The target is the surface glycoprotein CD59 homolog from Saimiriine herpesvirus 2: LQCYNCSHSTMQCTTSTSCTSNLDSCLIAKAGSGVYYRCWKFDDCSFKRISNQLSETQLKYHCCKKNLCNVNKGIEN

The starting binder was an antibody Fv: VH: QVQLVQSGAEVKKPGASVKVSCKASGYTFTDHGMHWVRQAPGQGLEWMGRILAYDGVTKYAPRLQDRVTMTRDTSTSTVYMELSSLRSEDTAVYYCARLIYRGLTKMDYWGQGTTVTVSS VL: DVVMTQSPLSLPVTLGQPASISCKSSQSFVDKEALLFFNWFQQRPGQSPRRLIYEASDRDSGVPDRFSGSGSGTDFTLKISRVEAEDVGVYYCMQGLQFPWTFGQGTRLEIK

The site centred on a short target helix, from Phe47 to Leu54, and the loop after it, from Ser55 to Gln58. The target's Tyr36 and Arg38, on a strand, and His8, in another loop, completed the surface. Numbering runs sequentially along each chain and follows no antibody scheme. All structures and binding outcomes here were computed, and none was measured.

The first step made heavy-chain Ile100→Leu/Arg102→Phe, and with these swaps the binder was predicted to hold the target more firmly. The starting antibody could not be placed on the target with confidence, but now its CDR-H3 loop settled against the helix. Leu100 rested on target Asn52, and Phe102 lay over target Ser51 and Asn52. Both swaps were kept.

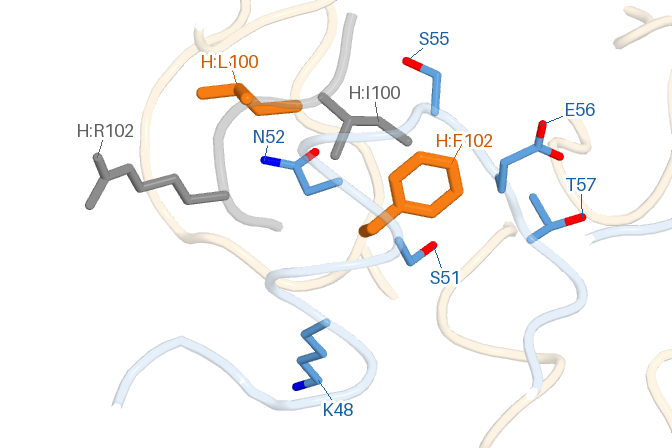
Heavy-chain Ile100→Leu/Arg102→Phe near target Ser51 and Asn52, with the old binder laid onto the new pose, old side chains in gray, new ones in orange and target residues in blue. Throughout, dashed lines are the polar contacts of just the one model drawn; only those that persist from model to model count as bonds in the text.

Next came heavy-chain Asp55→Asn/Thr105→Tyr/Asp108→Ala, which greatly hindered predicted binding. Asp55, in CDR-H2, had touched target Ser7 and formed a salt bridge with target Arg38, while the other two residues had no steady contact. The variant had no reliable placement. Losing the charge pair may have contributed, though this step could not separate the swaps, and all were dropped.

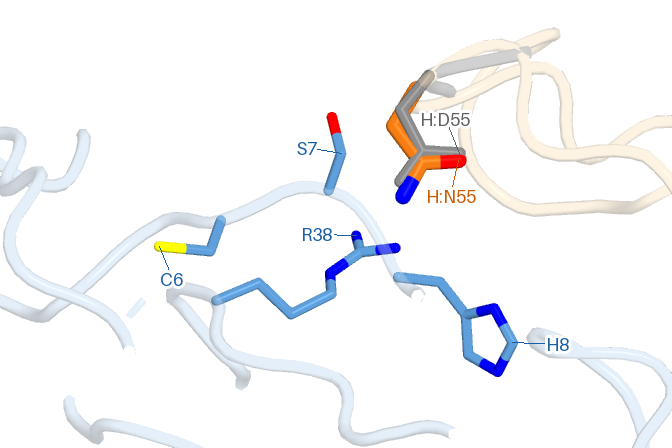
Heavy-chain Asp55→Asn beside target Ser7, His8 and Arg38.

Heavy-chain Tyr54→Ile/Phe102→Ser with light-chain Asp31→Glu would probably compromise binding severely, according to the next prediction. Tyr54 had hydrogen-bonded to target Asn5 and leaned on target Arg38, Phe102 had covered part of the helix, and light-chain Asp31 had made no lasting contact. No convincing complex remained, plausibly because two broad aromatic surfaces disappeared together.

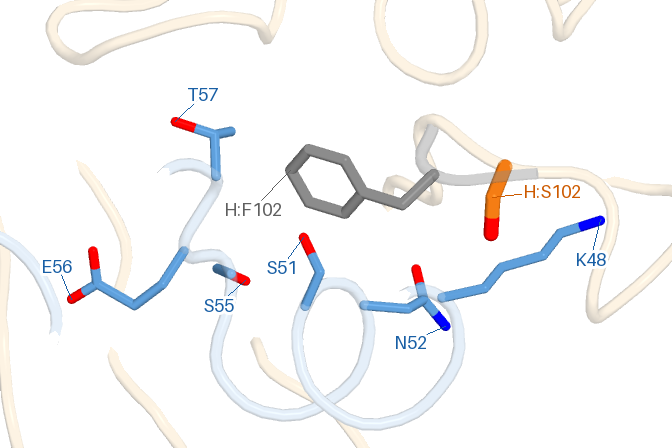
Heavy-chain Phe102→Ser near target Lys48, Ser51 and Asn52.

Applied alone to the best design so far, heavy-chain Asp55→Asn was predicted to be detrimental. Asparagine is about the size of aspartate but has no charge, so it cannot form the salt bridge to target Arg38, and the binder's placement became uncertain. This suggested that the charge mattered in this version of the antibody, which kept Asp55.

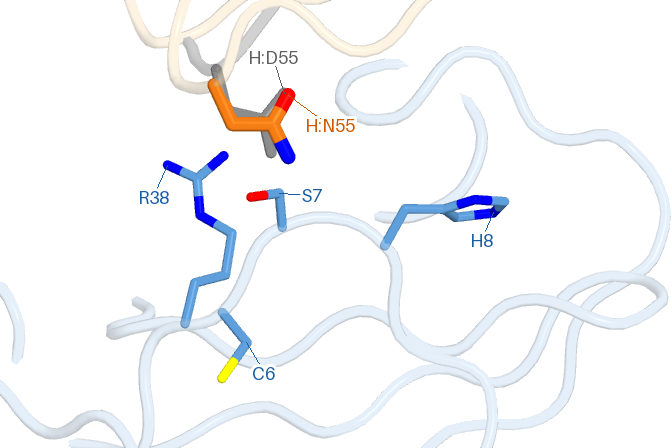
Heavy-chain Asp55→Asn with target Cys6, Ser7, His8 and Arg38.

The binder with heavy-chain Leu99→Thr and light-chain Glu55→Gln fell far short of the best design so far in predicted binding. Leu99 had only grazed target Asn52, whereas Glu55, in CDR-L2, had formed a salt bridge with target Lys48. The variant lacked a dependable pose. Neutralising the glutamate is one possible cause, and disturbing the base of CDR-H3 with a small polar residue is another.

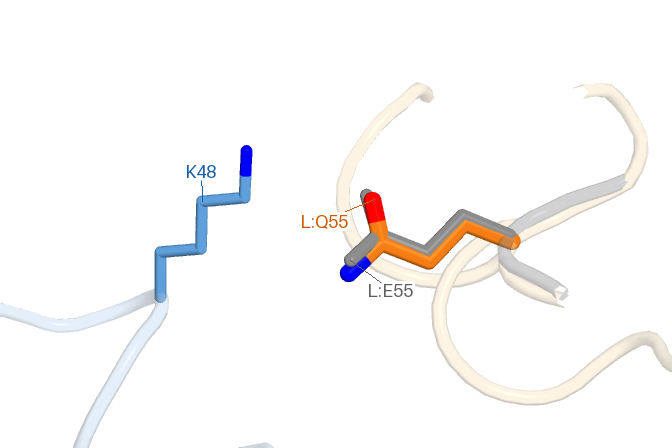
Light-chain Glu55→Gln and target Lys48, with the old binder laid onto the new pose.

For heavy-chain Leu52→Trp/Val57→His with light-chain Phe37→Asn, the computed binding outlook was strongly negative. Leu52 had sat against target Leu54, Val57 against target Ser7 and His8, and Phe37 against target Phe47 and Thr57. The swaps put bulkier or more polar groups into these nonpolar positions, and the binder no longer docked convincingly. Any of them could have spoiled the fit, and none was kept.

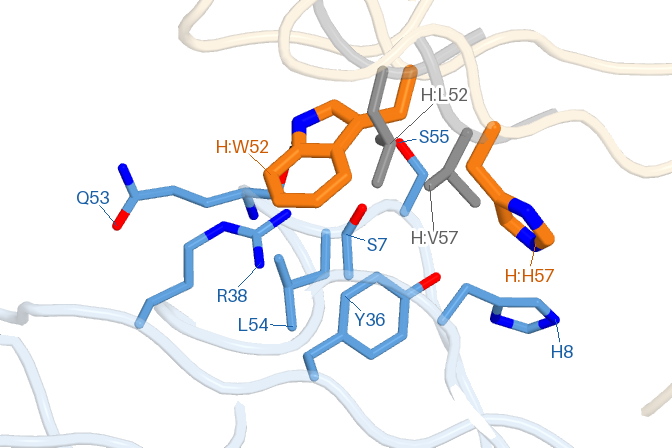
Heavy-chain Leu52→Trp/Val57→His among target Ser7, His8, Tyr36 and Leu54.

With heavy-chain Tyr54→Ile/Leu100→Asp/Phe102→Ser, the modelled binder held the target much less firmly. The old side chains had met target Asn5, Arg38, Ser51 and Asn52, and no trustworthy pose emerged without them. Besides removing two rings, this step put a charge where leucine had met the helix, which may have been costly because aspartate gives up its surrounding water reluctantly.

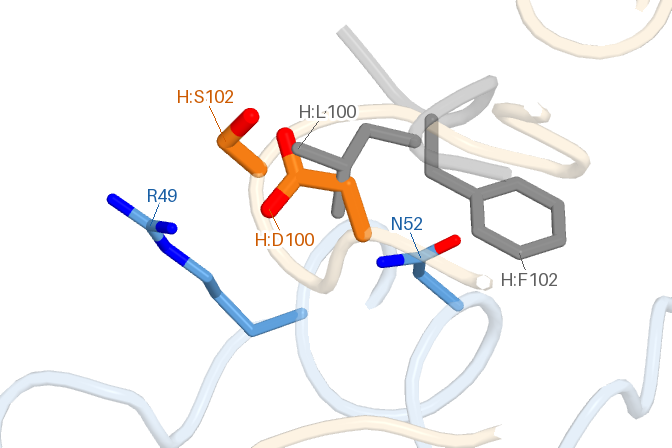
Heavy-chain Leu100→Asp/Phe102→Ser near target Arg49 and Asn52, with the old binder laid onto the new pose.

Heavy-chain Asp31→Thr was roughly binding-neutral in the calculation. The aspartate, in CDR-H1, had just brushed target Gln53, and the threonine made a backbone hydrogen bond to it. Elsewhere, heavy-chain Asp55 gained a hydrogen bond to target Ser7, and heavy-chain Leu104 traded target Asn52 for Lys48. The charge at position 31 seemed dispensable, but the swap brought no clear gain and was set aside.

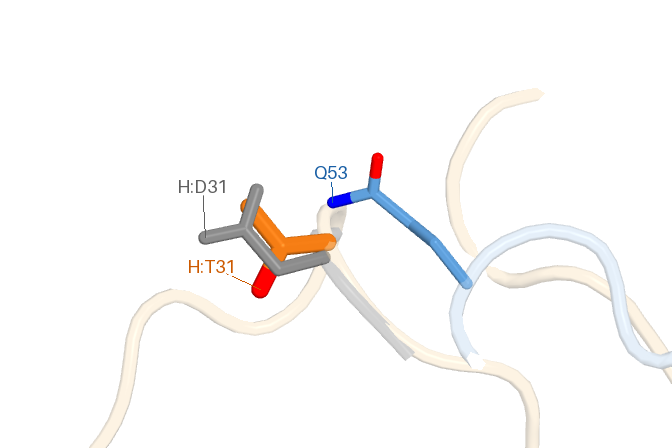
Heavy-chain Asp31→Thr next to target Gln53.

If heavy-chain Phe102→Arg were made, the next prediction indicated, binding would probably be compromised. The restored arginine still lay on target Ser51 and Asn52 and even added hydrogen bonds to them, while light-chain Leu36 lost touch with target Lys48. A flat nonpolar ring apparently suited this helix better than a flexible, charged chain with more hydrogen bonds, so Phe102 stayed. This variant also differed from the start only by Leu100 and still had a defined pose, suggesting that the leucine helped seat the loop.

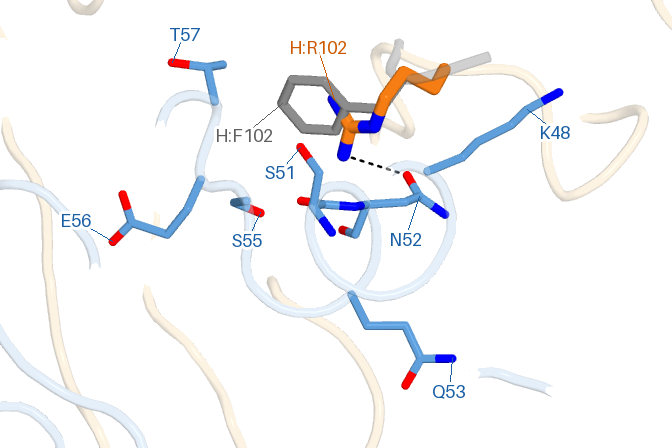
Heavy-chain Phe102→Arg beside target Lys48, Ser51, Asn52 and Gln53.

Applied together, heavy-chain His35→Ser/Tyr101→Leu and light-chain Phe99→His were predicted to be highly detrimental. All three positions had faced the target loop, with Tyr101 against its Thr57 and the other two lightly touching its Ser55. The variant could not be placed reliably. Smaller or more polar side chains may have left that loop poorly supported, and the swaps were discarded.

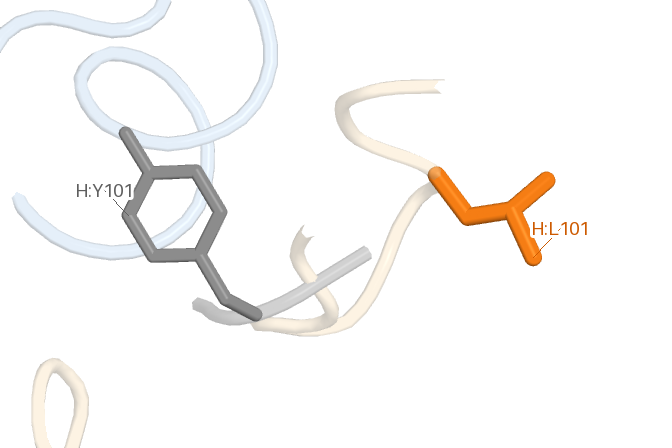
Heavy-chain Tyr101→Leu, with the old binder laid onto the new pose and no target residue close enough to draw.

The binder with heavy-chain Asp31→Thr/His32→Tyr/Thr105→Tyr was predicted to outbind the best design so far. Thr31 and Tyr32 both pressed against target Gln53, which the aspartate had only skimmed and the histidine had not steadily reached. Position 105 had no steady contact before or after. Heavy-chain Phe102 also gained a backbone hydrogen bond to target Asn52, though some other packing on the helix was lost. Since Thr31 alone had been neutral, the longer reach of Tyr32 is an appealing explanation, but it was never tested alone. All three swaps were carried forward.

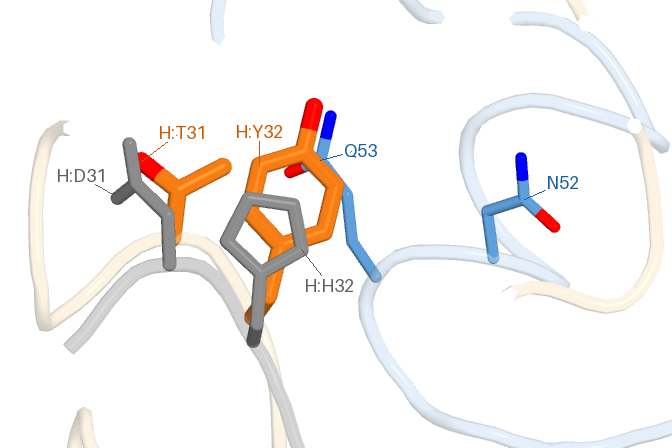
Heavy-chain Asp31→Thr/His32→Tyr by target Asn52 and Gln53.

For heavy-chain Asp55→Asn/Met107→Phe, the predicted outlook was negative. Asn55 hydrogen-bonded to the backbone of target Ser7 but gave up the salt bridge to target Arg38. Neither residue at 107 steadily touched the target, yet heavy-chain Tyr101 lost contact with target Ser51 and Glu56, and heavy-chain Leu104 with target Lys48. Either the missing charge or a shifted CDR-H3 could have been responsible, and both swaps were dropped.

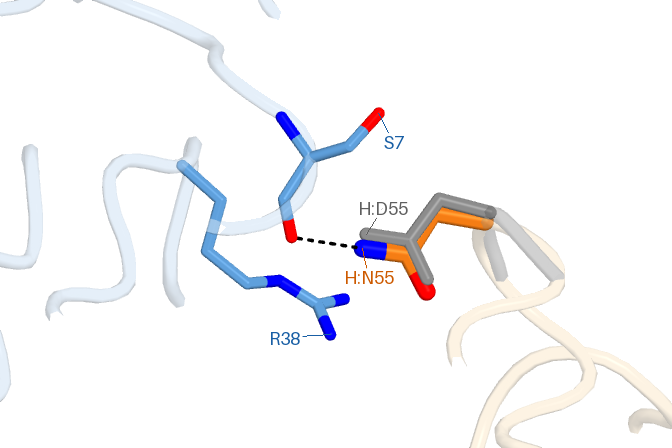
Heavy-chain Asp55→Asn near target Ser7 and Arg38.

With heavy-chain Thr31→Asp and light-chain Asp58→Glu, the binder was expected to hold the target about as firmly as before. Heavy-chain position 31 returned to a glancing touch on target Gln53, and light-chain position 58 made no steady contact in either form. This again suggested tolerance at 31, and the best design so far was unchanged.

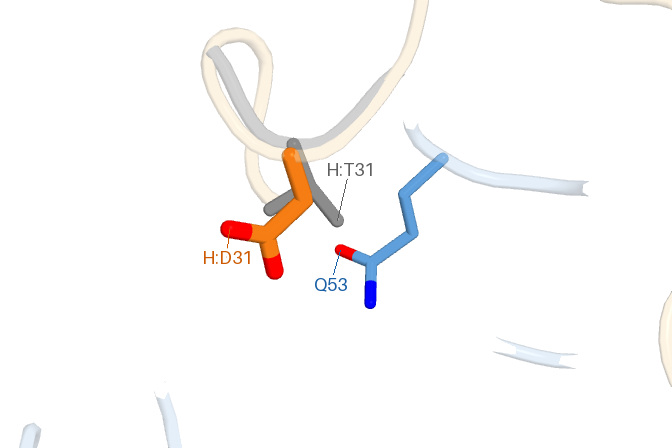
Heavy-chain Thr31→Asp beside target Gln53.

Heavy-chain Thr31→Asp/Phe102→Ile/Tyr105→Leu hindered modelled binding. Phe102 had by now spread across target Phe47, Lys48, Ser51 and Asn52. Isoleucine kept the backbone hydrogen bond to Asn52 but packed only against Lys48. A backbone hydrogen bond from Asp31 to target Gln53 and a new contact from Leu105 to target Arg49 did not rescue the variant. The lost ring was a likely cause, in line with the earlier arginine result.

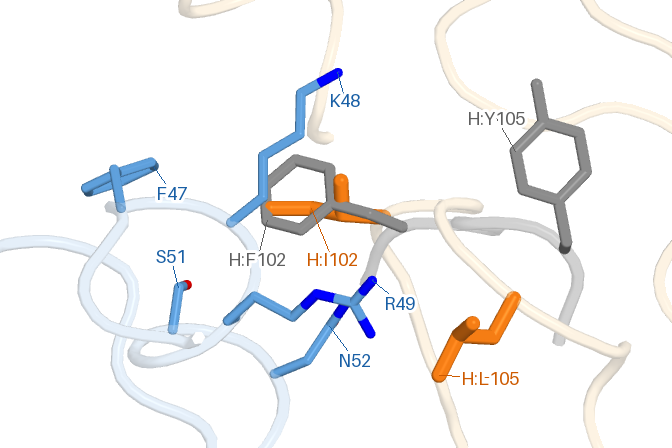
Heavy-chain Phe102→Ile/Tyr105→Leu along target Phe47, Lys48, Arg49, Ser51 and Asn52.

If heavy-chain Tyr54→Asp/Lys59→Arg and light-chain Gly96→His were made, binding would be expected to suffer. Asp54 replaced tyrosine's hydrogen bond to target Asn5 and its packing against target Arg38 with a salt bridge to that arginine. Arg59 preserved a salt bridge to target Glu56, and His96 engaged target Thr57 more closely than glycine had. However, heavy-chain Leu52, Leu100 and Tyr101 lost contact with target Tyr36, Asn52 and Glu56, respectively. The new polar contacts may have been worth less than the lost packing, and the swaps were not kept.

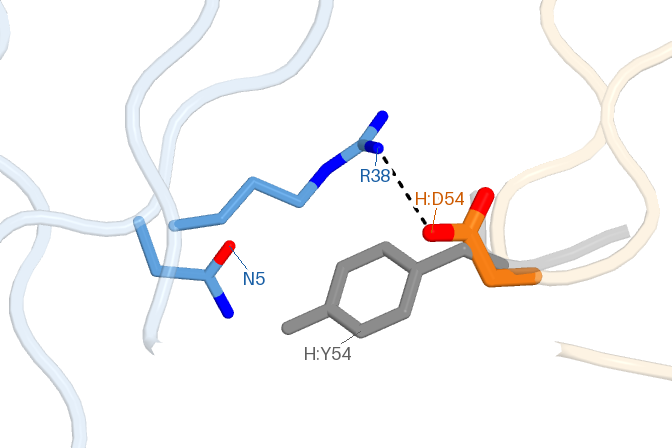
Heavy-chain Tyr54→Asp with target Asn5 and Arg38.

Applied to the best design so far, heavy-chain Asp55→Asn with light-chain Asp58→Glu/Trp101→His was predicted to be beneficial. Asn55 lost the salt bridge to target Arg38 and the hydrogen bond to target Ser7, which it now only grazed. Glu58 made no steady contact, and His101, in CDR-L3, lightly touched target Thr57 where tryptophan had not. Other contacts were lost too, so the contacts do not explain the gain. Asn55 had hurt on its own earlier and Glu58 had been part of a neutral step, which points tentatively to His101 or to the combination. All three were carried forward.

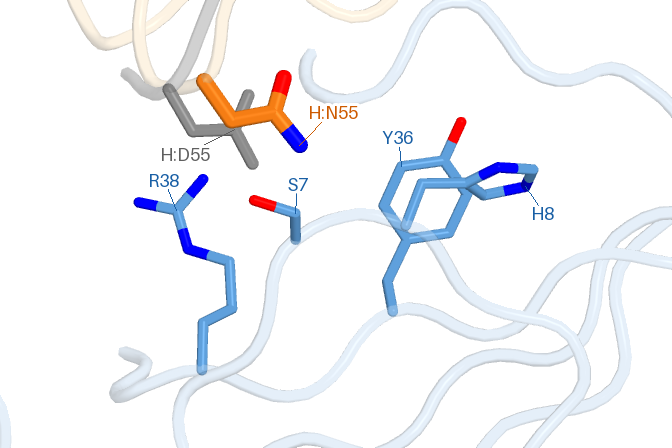
Heavy-chain Asp55→Asn among target Ser7, His8, Tyr36 and Arg38.

The binder with light-chain Asp31→Glu was predicted to outbind the best design so far by a slight margin. Neither residue at this CDR-L1 position steadily touched the target. Elsewhere, heavy-chain Arg50 gained a hydrogen bond to the backbone of target Ser55, and light-chain Phe99 came to rest on target Thr57. Any effect of the longer side chain was probably indirect, and the swap was kept.

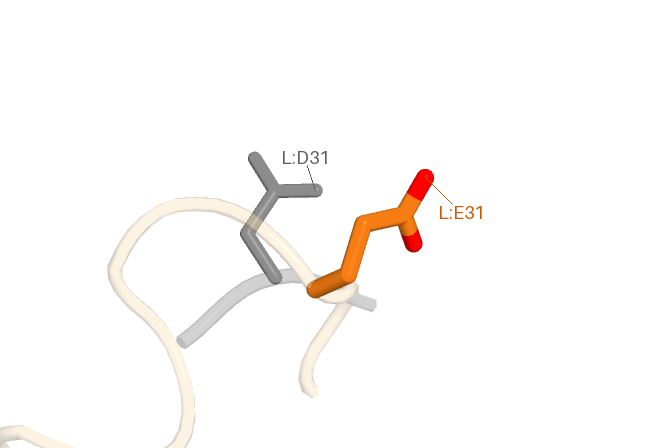
Light-chain Asp31→Glu, with no target residue near enough to draw.

That made the overall best design, with a confidently modelled interface and far better predicted binding than the start: VH: QVQLVQSGAEVKKPGASVKVSCKASGYTFTTYGMHWVRQAPGQGLEWMGRILAYNGVTKYAPRLQDRVTMTRDTSTSTVYMELSSLRSEDTAVYYCARLLYFGLYKMDYWGQGTTVTVSS VL: DVVMTQSPLSLPVTLGQPASISCKSSQSFVEKEALLFFNWFQQRPGQSPRRLIYEASERDSGVPDRFSGSGSGTDFTLKISRVEAEDVGVYYCMQGLQFPHTFGQGTRLEIK

It carried heavy-chain Asp31→Thr/His32→Tyr/Asp55→Asn/Ile100→Leu/Arg102→Phe/Thr105→Tyr and light-chain Asp31→Glu/Asp58→Glu/Trp101→His.

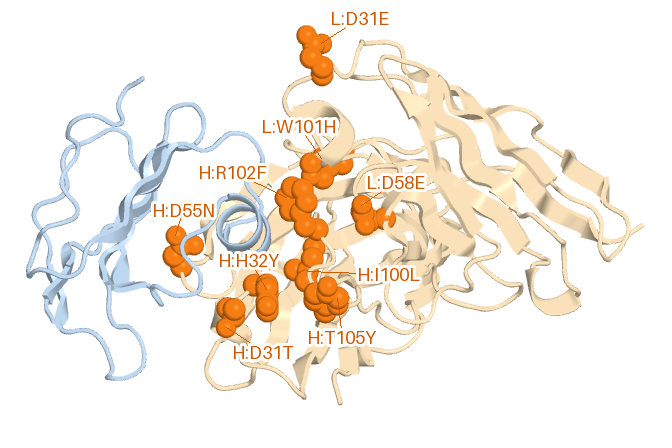
The whole final complex, with the target in pale blue, the binder in pale orange and side chains that differ from the start as orange spheres.

Against this target, the predictions favored a nonpolar, aromatic CDR-H3 laid along the helix. The clearest case was heavy-chain Phe102, covering target Phe47, Lys48, Ser51 and Asn52. Heavy-chain Leu100, Tyr101 and Leu104 extended that surface, and backbone hydrogen bonds tied the loop to target Asn52. Beside it, light-chain Phe37 met target Phe47 and Thr57, and the acidic light-chain Glu55 paired with target Lys48.

Around that core, the favored design placed heavy-chain Thr31 and Tyr32 on target Gln53, the compact heavy-chain Leu52 and Val57 on target Tyr36, Leu54 and His8, and the ring of heavy-chain Tyr54 on target Arg38. The target loop took more polar partners: heavy-chain His35 and Arg50 at its Ser55 and Glu56, and the backbone of light-chain Leu97 at its Thr57, with light-chain Phe99 alongside. Most of these preferences rest on modelled contacts or grouped swaps, so they are less certain than the one at 102.

The predictions argued against giving up the rings at heavy-chain 54, 101 and 102, and against combinations that crowded or polarised the nonpolar contacts or neutralised light-chain Glu55. Extra hydrogen bonds and salt bridges were a poor guide on their own. Even the acid at heavy-chain 55, favored early on, became dispensable once other positions had changed.